The target is an actinomycete hydrolase of the Cof subfamily, within subfamily IIB of the haloacid dehalogenase (HAD) superfamily.

Target sequence: MSSPAPAVSVLDDLAPGALAGVRLVVSDLDGTLLAPDRTLPSSTGGLVADLVAAGLTFVPASGRAHASQAELFAEVPLVDTYIADNGAVLVEHGEARATGTLDESLVRELVDAVREYARAEGRRATAVVCGVDSAWVEVDGEIWDEALHYHPTLTRVARLEDVTDDVIKVAIIDLESTEAVDRDVLVHFADRAQVTRSGTHWADVTAFGVTKGQALRDLQARLGVGPDQTAVFGDHLNDLEMFGEATHSFAVAHAQPEVAAIARHQLPDVVEPVQAVMRRILDDVASQG

Starting minibinder, 63 residues: LNYDKMSEASKVYYLLLKQLRRFLASGGGDEDSPEVQAFKARIQAYYDANKDDPEFRRVADQR

Modelled complex:
Amino acid sequence: MSSPAPAVSVLDDLAPGALAGVRLVVSDLDGTLLAPDRTLPSSTGGLVADLVAAGLTFVPASGRAHASQAELFAEVPLVDTYIADNGAVLVEHGEARATGTLDESLVRELVDAVREYARAEGRRATAVVCGVDSAWVEVDGEIWDEALHYHPTLTRVARLEDVTDDVIKVAIIDLESTEAVDRDVLVHFADRAQVTRSGTHWADVTAFGVTKGQALRDLQARLGVGPDQTAVFGDHLNDLEMFGEATHSFAVAHAQPEVAAIARHQLPDVVEPVQAVMRRILDDVASQG
Amino acid sequence: LNYDKMSEASKVYYLLLKQLRRFLASGGGDEDSPEVQAFKARIQAYYDANKDDPEFRRVADQR
Repeated sequence: MSSPAPAVSVLDDLAPGALAGVRLVVSDLDGTLLAPDRTLPSSTGGLVADLVAAGLTFVPASGRAHASQAELFAEVPLVDTYIADNGAVLVEHGEARATGTLDESLVRELVDAVREYARAEGRRATAVVCGVDSAWVEVDGEIWDEALHYHPTLTRVARLEDVTDDVIKVAIIDLESTEAVDRDVLVHFADRAQVTRSGTHWADVTAFGVTKGQALRDLQARLGVGPDQTAVFGDHLNDLEMFGEATHSFAVAHAQPEVAAIARHQLPDVVEPVQAVMRRILDDVASQG
Repeated sequence: LNYDKMSEASKVYYLLLKQLRRFLASGGGDEDSPEVQAFKARIQAYYDANKDDPEFRRVADQR
């Protein structure tokens, strides 16, 4: 028996015009807005363009560097404001700035520790030192290829100690898993910096207080918009604080339990239900006009 | 109490309380409305699920 597609019940539960006050739409990328092959569906790009044409601001919020996000939105040039590097970088109208940086001695100690971990365990692992516009790594091959998805301006250097730019993040890649480097290395830095595991093979070290949420709060103040005018979409622990800054919060399917708990609404899937909510925002805004 | 050092459960509870306070302050709900009552029920359920963790209980009871 062929069943019709299930209705998107969250939209049926919203009162008429419930999203009419929304002026700022913020969305995580991987696992939320992007297809499984990491591409932006063209239907999403068109919908984002419609939101901006209606006077709303759309902001991607991701662990990805802003150059990677700009590549994804190359065909939607009206998107020029980004929360990047999990909030460590805020781009406004194409101009990027750091929201917090790591102390030079901490970076040096961390790089040394990861280097020794990789050598001692025979692991395909590395530190990636990240600035606002550039990232530096000592290795090539599979690790290099993995890092390029997040840092298209990646540069190989002989020694990470030679990097003199302000450092907003140190990423750690372990092609097997970040579980061991977290347990054996990163735990020793947790009282001096924020350690976040963003996936099986990737961990980030940033300054305390650097989150998508603090970047969103800063952006809200600059735009003169409040939580009641903000809609957010996401799925992962790095979205937790961002959800706390928005009245209209939507956790997608497979969201981590903590994120699902704080979200006001739960969606049955990635991509298409997110698009449906964005369409409803457009409709509600237009109907109040 | 440093938010950055809280457990994930404690962070969630803190943020749930922040959202409720924001919802009520913005005029989004009469305290008796079904939406506010559902949100309060979620907060209570989260407390009940985590109250046996001493770090959680200490953080939550200071609110």

All structures and binding effects described here are computed predictions, and none has been measured.

The first variant, Val12→Lys in the binder's first helix, is predicted to weaken binding severely. Val12 rests against Leu240 and Glu258 of the target, and with lysine there the binder can no longer be placed reliably. A nearby glutamate might seem a good partner for lysine, but the likely problem is that a long, charged side chain cannot fit where a compact hydrophobic one sat. The starting design remains the template, the best design so far on which each variant is built.

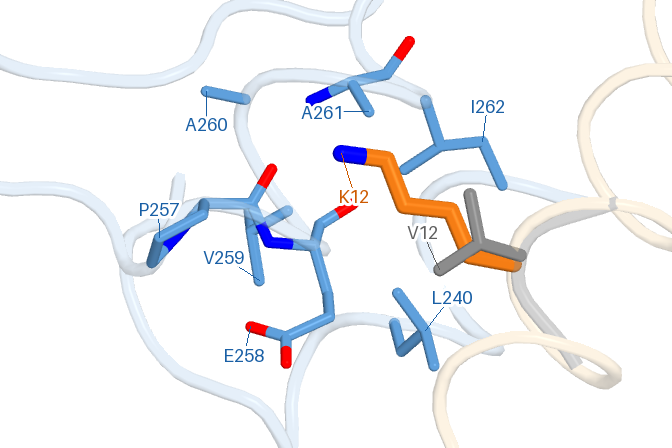
Val12→Lys laid onto the template's pose near target Leu240, Glu258 and Ile262, with the old side chain gray, the new one orange and target residues blue. The close-ups each come from a single predicted structure, whose polar contacts are dashed; the text goes by what most predictions agree on, which may be fewer bonds.

With Gln19→Lys + Arg22→Tyr, further along the same helix, predicted affinity is essentially unchanged. Lys19 keeps the glutamine's hydrogen bonds to the target backbone at Phe243 and Ala246, adds one to Ser249, and lies against Gly244 and Ile262. Tyr22 still meets target Pro227, but gives up the bond to the Gly244 backbone and replaces a salt bridge to Glu245 with a hydrogen bond. Gains and losses may cancel, and neither substitution is kept.

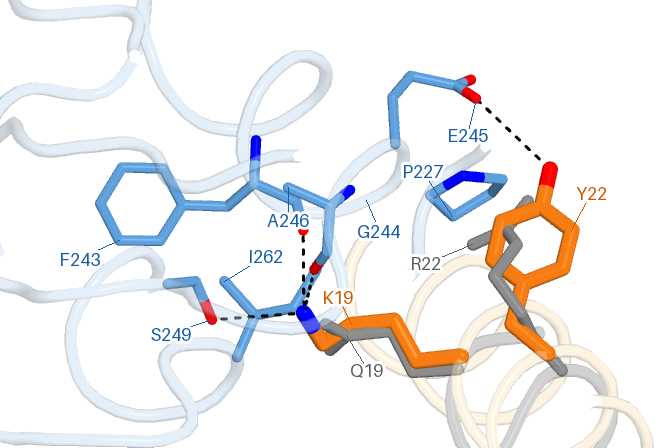
Gln19→Lys + Arg22→Tyr, with target Pro227, Phe243 through Ala246, Ser249 and Ile262.

Phe23→Ile improves the modelled interface greatly. Both side chains lie against target Arg264, so the differences appear elsewhere: binder Leu16 now reaches target Ile262, and binder Lys18 hydrogen-bonds to the backbone of target Gly244. Contacts with target Phe243, Asp228 and Ala261 are lost. The smaller aliphatic side chain may let the first helix settle more favorably than a ring allows, although these exchanges do not readily explain so large a gain. This variant becomes the template.

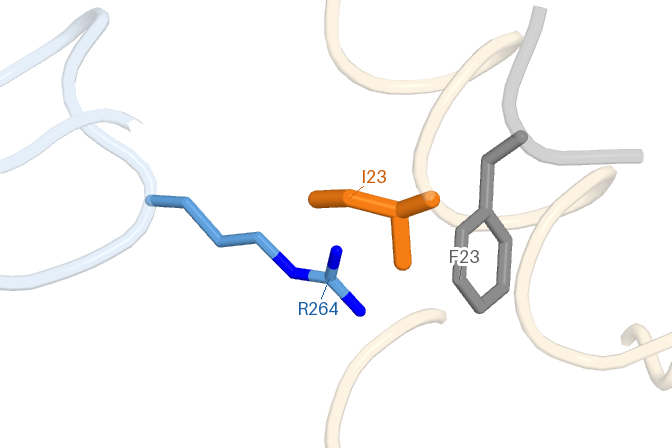
Phe23→Ile beside target Arg264.

Glu8→Arg + Leu15→Tyr underperforms the new template in silico. Arg8 stays against target Leu237 and turns a like-charge encounter with Glu258 into a salt bridge, which looks favorable. Tyr15 keeps contact with target Ile262 but leaves Leu240 for Glu241 and Gly244, while binder Lys18 loses its hold on that glycine. Losing the leucine-to-leucine contact plausibly costs more than the charge pair returns, though the two substitutions are not tested separately. Both are dropped.

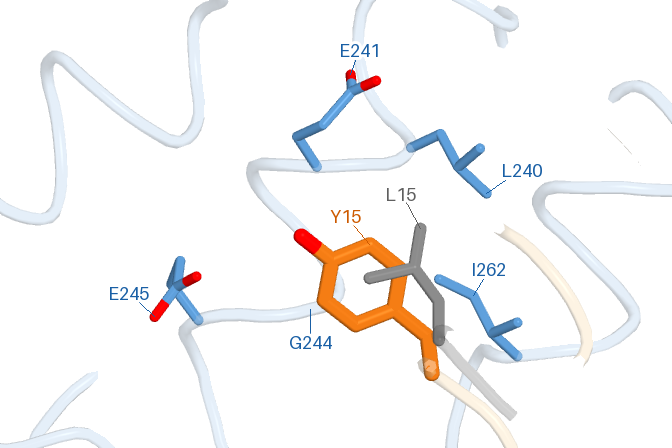
Leu15→Tyr among target Leu240, Glu241, Gly244, Glu245 and Ile262.

Predicted affinity is far lower for Gln19→Trp + Ser26→Tyr. In the template, Gln19 hydrogen-bonds to target Ser249 and Ser26 to target Arg264, whereas the variant yields no dependable binding arrangement. Bulky rings in place of these polar side chains probably crowd the helix off the surface, but either substitution could be responsible. The template stands.

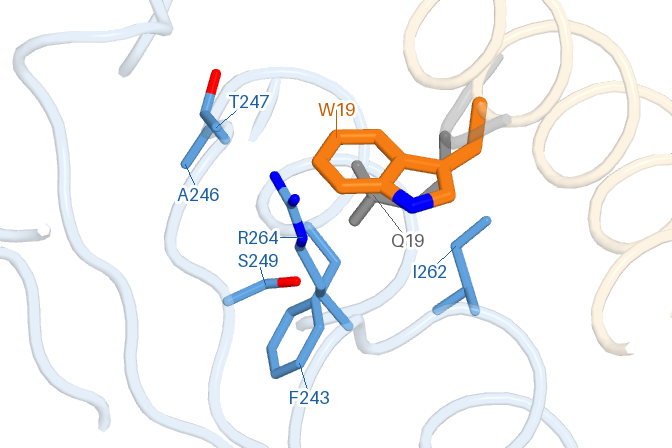
Gln19→Trp, with target Phe243, Ala246, Thr247, Ser249, Ile262 and Arg264.

The modelled interface deteriorates sharply with Glu35→Gln, in the binder's second helix. Glu35 forms a salt bridge with target Arg264, which glutamine only grazes, and the bond from binder Lys18 to the target Gly244 backbone also disappears. Because glutamine has nearly the same size and shape as glutamate, the negative charge is most likely what matters. Glu35 is retained.

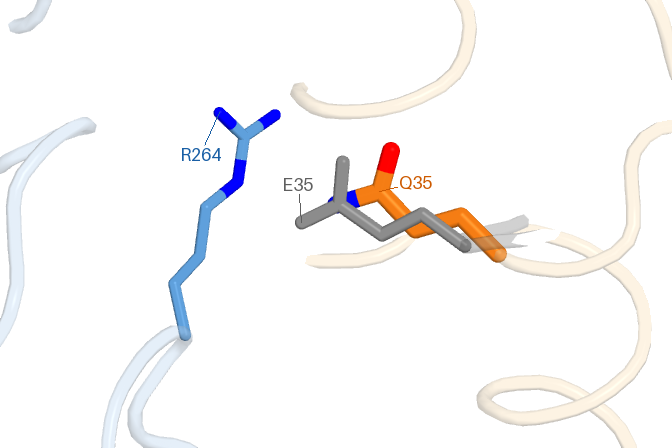
Glu35→Gln next to target Arg264.

Lys18→Met, back in the first helix, performs about as well as the template in silico. Lysine makes a salt bridge with target Glu245 and a hydrogen bond to the Gly244 backbone, while methionine merely brushes Gly244. These polar contacts apparently bring little net benefit, perhaps because water satisfies the same groups about as well. That also suggests the lost Gly244 bond is not the main trouble with Glu35→Gln. The template keeps its lysine.

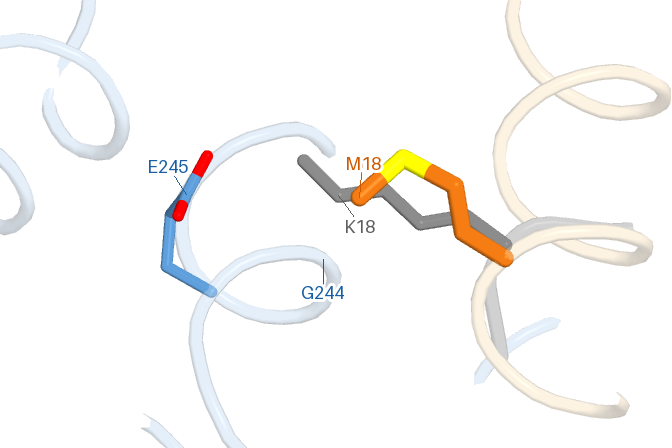
Lys18→Met alongside target Gly244 and Glu245.

Arg22→Phe + Phe39→Arg is predicted to leave binding much as it is. Phe22 loses the arginine's hydrogen bond to target Gly244 but spreads over Pro227 and the stretch from Gly244 to Thr247. On the second helix, Phe39 hardly reaches target Ala261, Ile262 and Ala263, whereas Arg39 hydrogen-bonds to their backbone. Binder Gln19 gains backbone bonds as well. The richer contacts do not account for the flat result, and the pair is not carried forward.

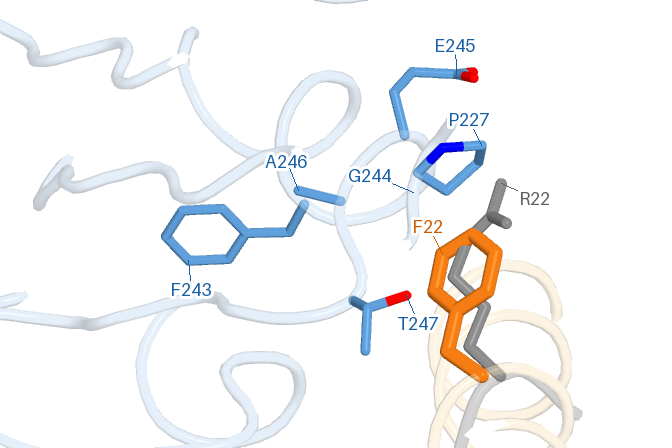
Arg22→Phe, with target Pro227 and Phe243 through Thr247.

Lys5→Arg, in the binder's N-terminal loop, makes no appreciable difference to predicted affinity. Arginine preserves the contact with target Phe208 and adds a hydrogen bond to the backbone of Asp191. A bond between two loops, made through a flexible side chain, may gain little more than it costs in mobility. Lys5 stays.

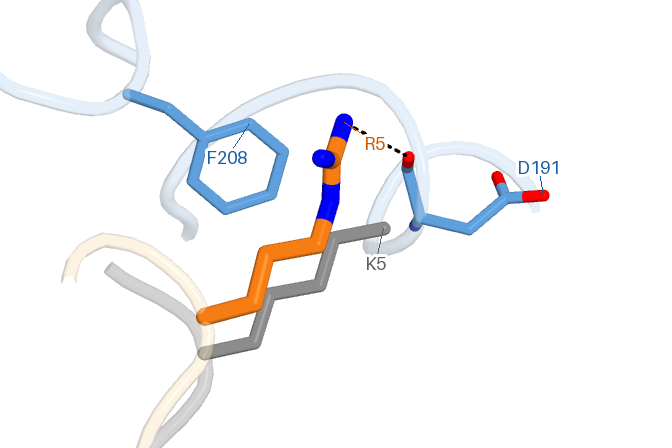
Lys5→Arg near target Asp191 and Phe208.

Ile23→Tyr underperforms the template by a wide margin in silico. Isoleucine leans on target Arg264, but tyrosine finds no lasting partner on the target. Binder Lys18 also lets go of target Gly244, and binder Gln19 of target Ser249. Since phenylalanine likewise fares much worse than isoleucine, an aromatic ring here seems to interfere with the seating of the helix. Ile23 is retained.

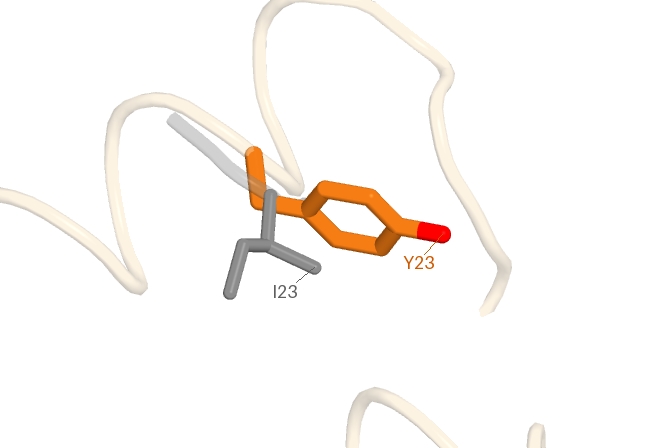
Ile23→Tyr, with the old binder laid onto the new pose and no target residue close enough to be drawn.

The modelled interface holds steady with Tyr46→Phe. Neither side chain at this second-helix position makes a persistent contact with the target, so removing the hydroxyl presumably takes nothing from the interface. The template is unchanged.

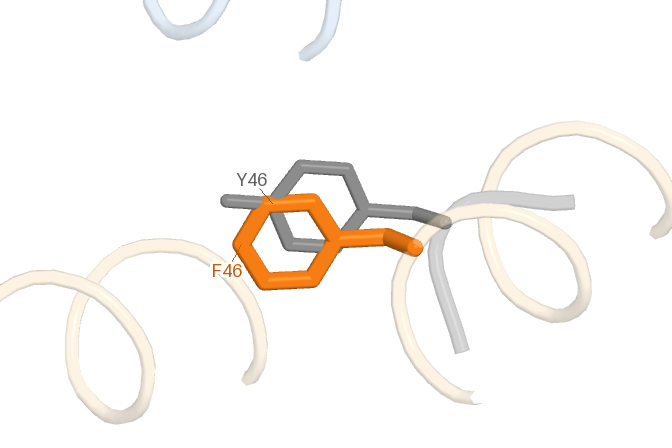
Tyr46→Phe, with no target residue near enough to be shown.

Ser26→Asp is predicted to strengthen binding. The serine's hydrogen bond to target Arg264 becomes a salt bridge, and the aspartate also fits against that arginine and target Thr247. The bond from binder Lys18 to target Gly244 is lost, apparently at little cost. With Glu35 already in place, the binder now offers Arg264 a carboxylate from each of two helices, which probably accounts for the gain. Asp26 joins Ile23 in the template.

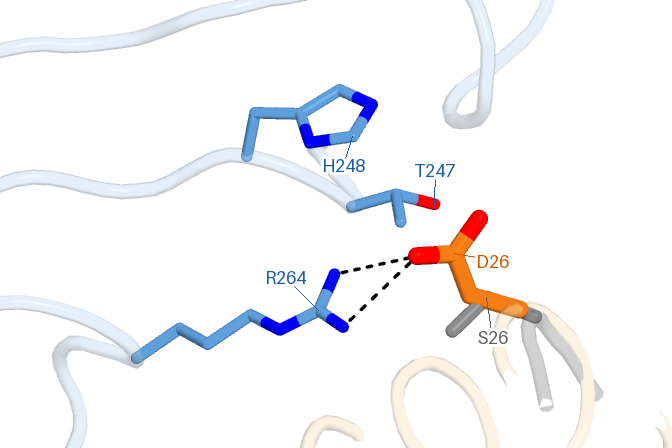
Ser26→Asp, with target Thr247, His248 and Arg264.

For Glu8→Leu + Leu16→Met, predicted affinity is higher. Leu8 removes a negative charge from beside target Glu258 and lays a nonpolar side chain against both that residue and Leu237. Met16 keeps the leucine's contact with target Ile262 and extends to Ala261, while binder Arg42 gains a hydrogen bond to the backbone of target Ala260. Relief of repulsion and fuller hydrophobic packing could both contribute, and their shares cannot be separated. Both substitutions enter the template.

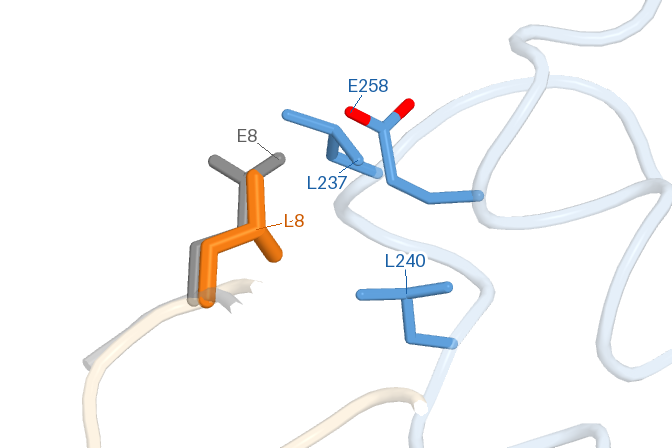
Glu8→Leu among target Leu237, Leu240 and Glu258.

Arg22→Ser is on a par with this template in silico. Serine keeps a contact with target Thr247 but gives up Pro227 and the hydrogen bond to the Gly244 backbone. Together with the paired variants that put tyrosine or phenylalanine here, this suggests that position 22 contributes little despite its contacts. The substitution is not adopted.

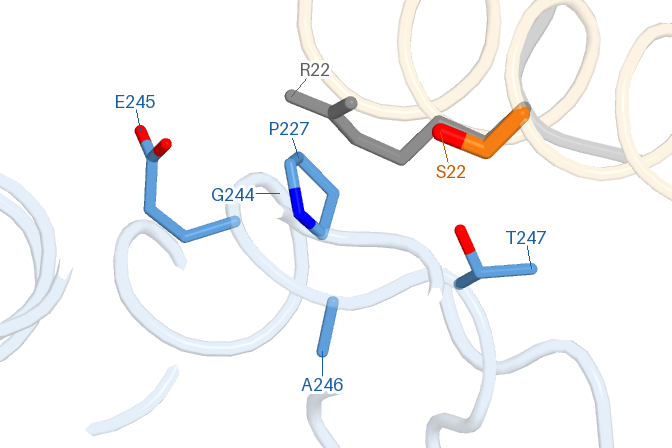
Arg22→Ser, with target Pro227 and Gly244 through Thr247.

The best design of the series carries Glu8→Leu + Leu16→Met + Phe23→Ile + Ser26→Asp. It far outperforms the starting design in silico, and its interface is predicted with confidence.

Final sequence: LNYDKMSLASKVYYLMLKQLRRILADGGGDEDSPEVQAFKARIQAYYDANKDDPEFRRVADQR

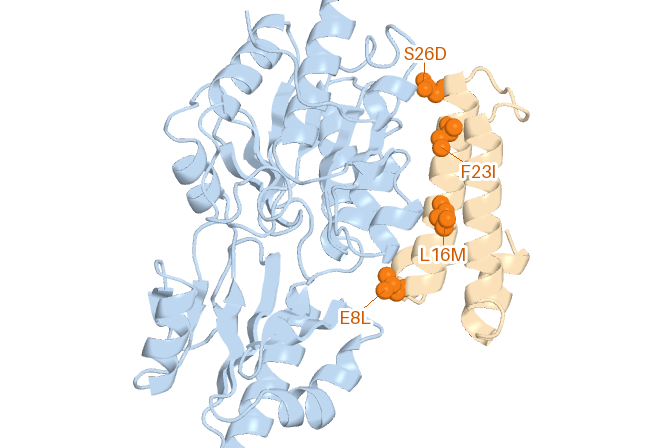
The whole final complex, with the target pale blue, the binder pale orange and the side chains that differ from the start as orange spheres.

The predictions favor a binder that meets this target in two ways. The first is a run of aliphatic side chains along one helix, Leu8, Val12, Leu15 and Met16, covering the target surface formed by Leu237, Leu240, Glu258, Ala261 and Ile262. Support for positions 8, 15 and 16 comes only from paired substitutions. The second is a close fit around target Arg264, with the binder supplying negative charges at 26 and 35 and a branched aliphatic side chain at 23. Around these, binder Gln19 and Arg42 hydrogen-bond to the target backbone, and a slender polar side chain appears to suit position 19.

The predictions argue against lysine at binder position 12, an aromatic ring at 23 and loss of the charge at 35. Less certainly, they also disfavor large rings at 15, 19 and 26. Positions 5, 18, 22, 39 and 46 tolerate the substitutions tried, and extra contacts among them bring no clear rise in predicted affinity.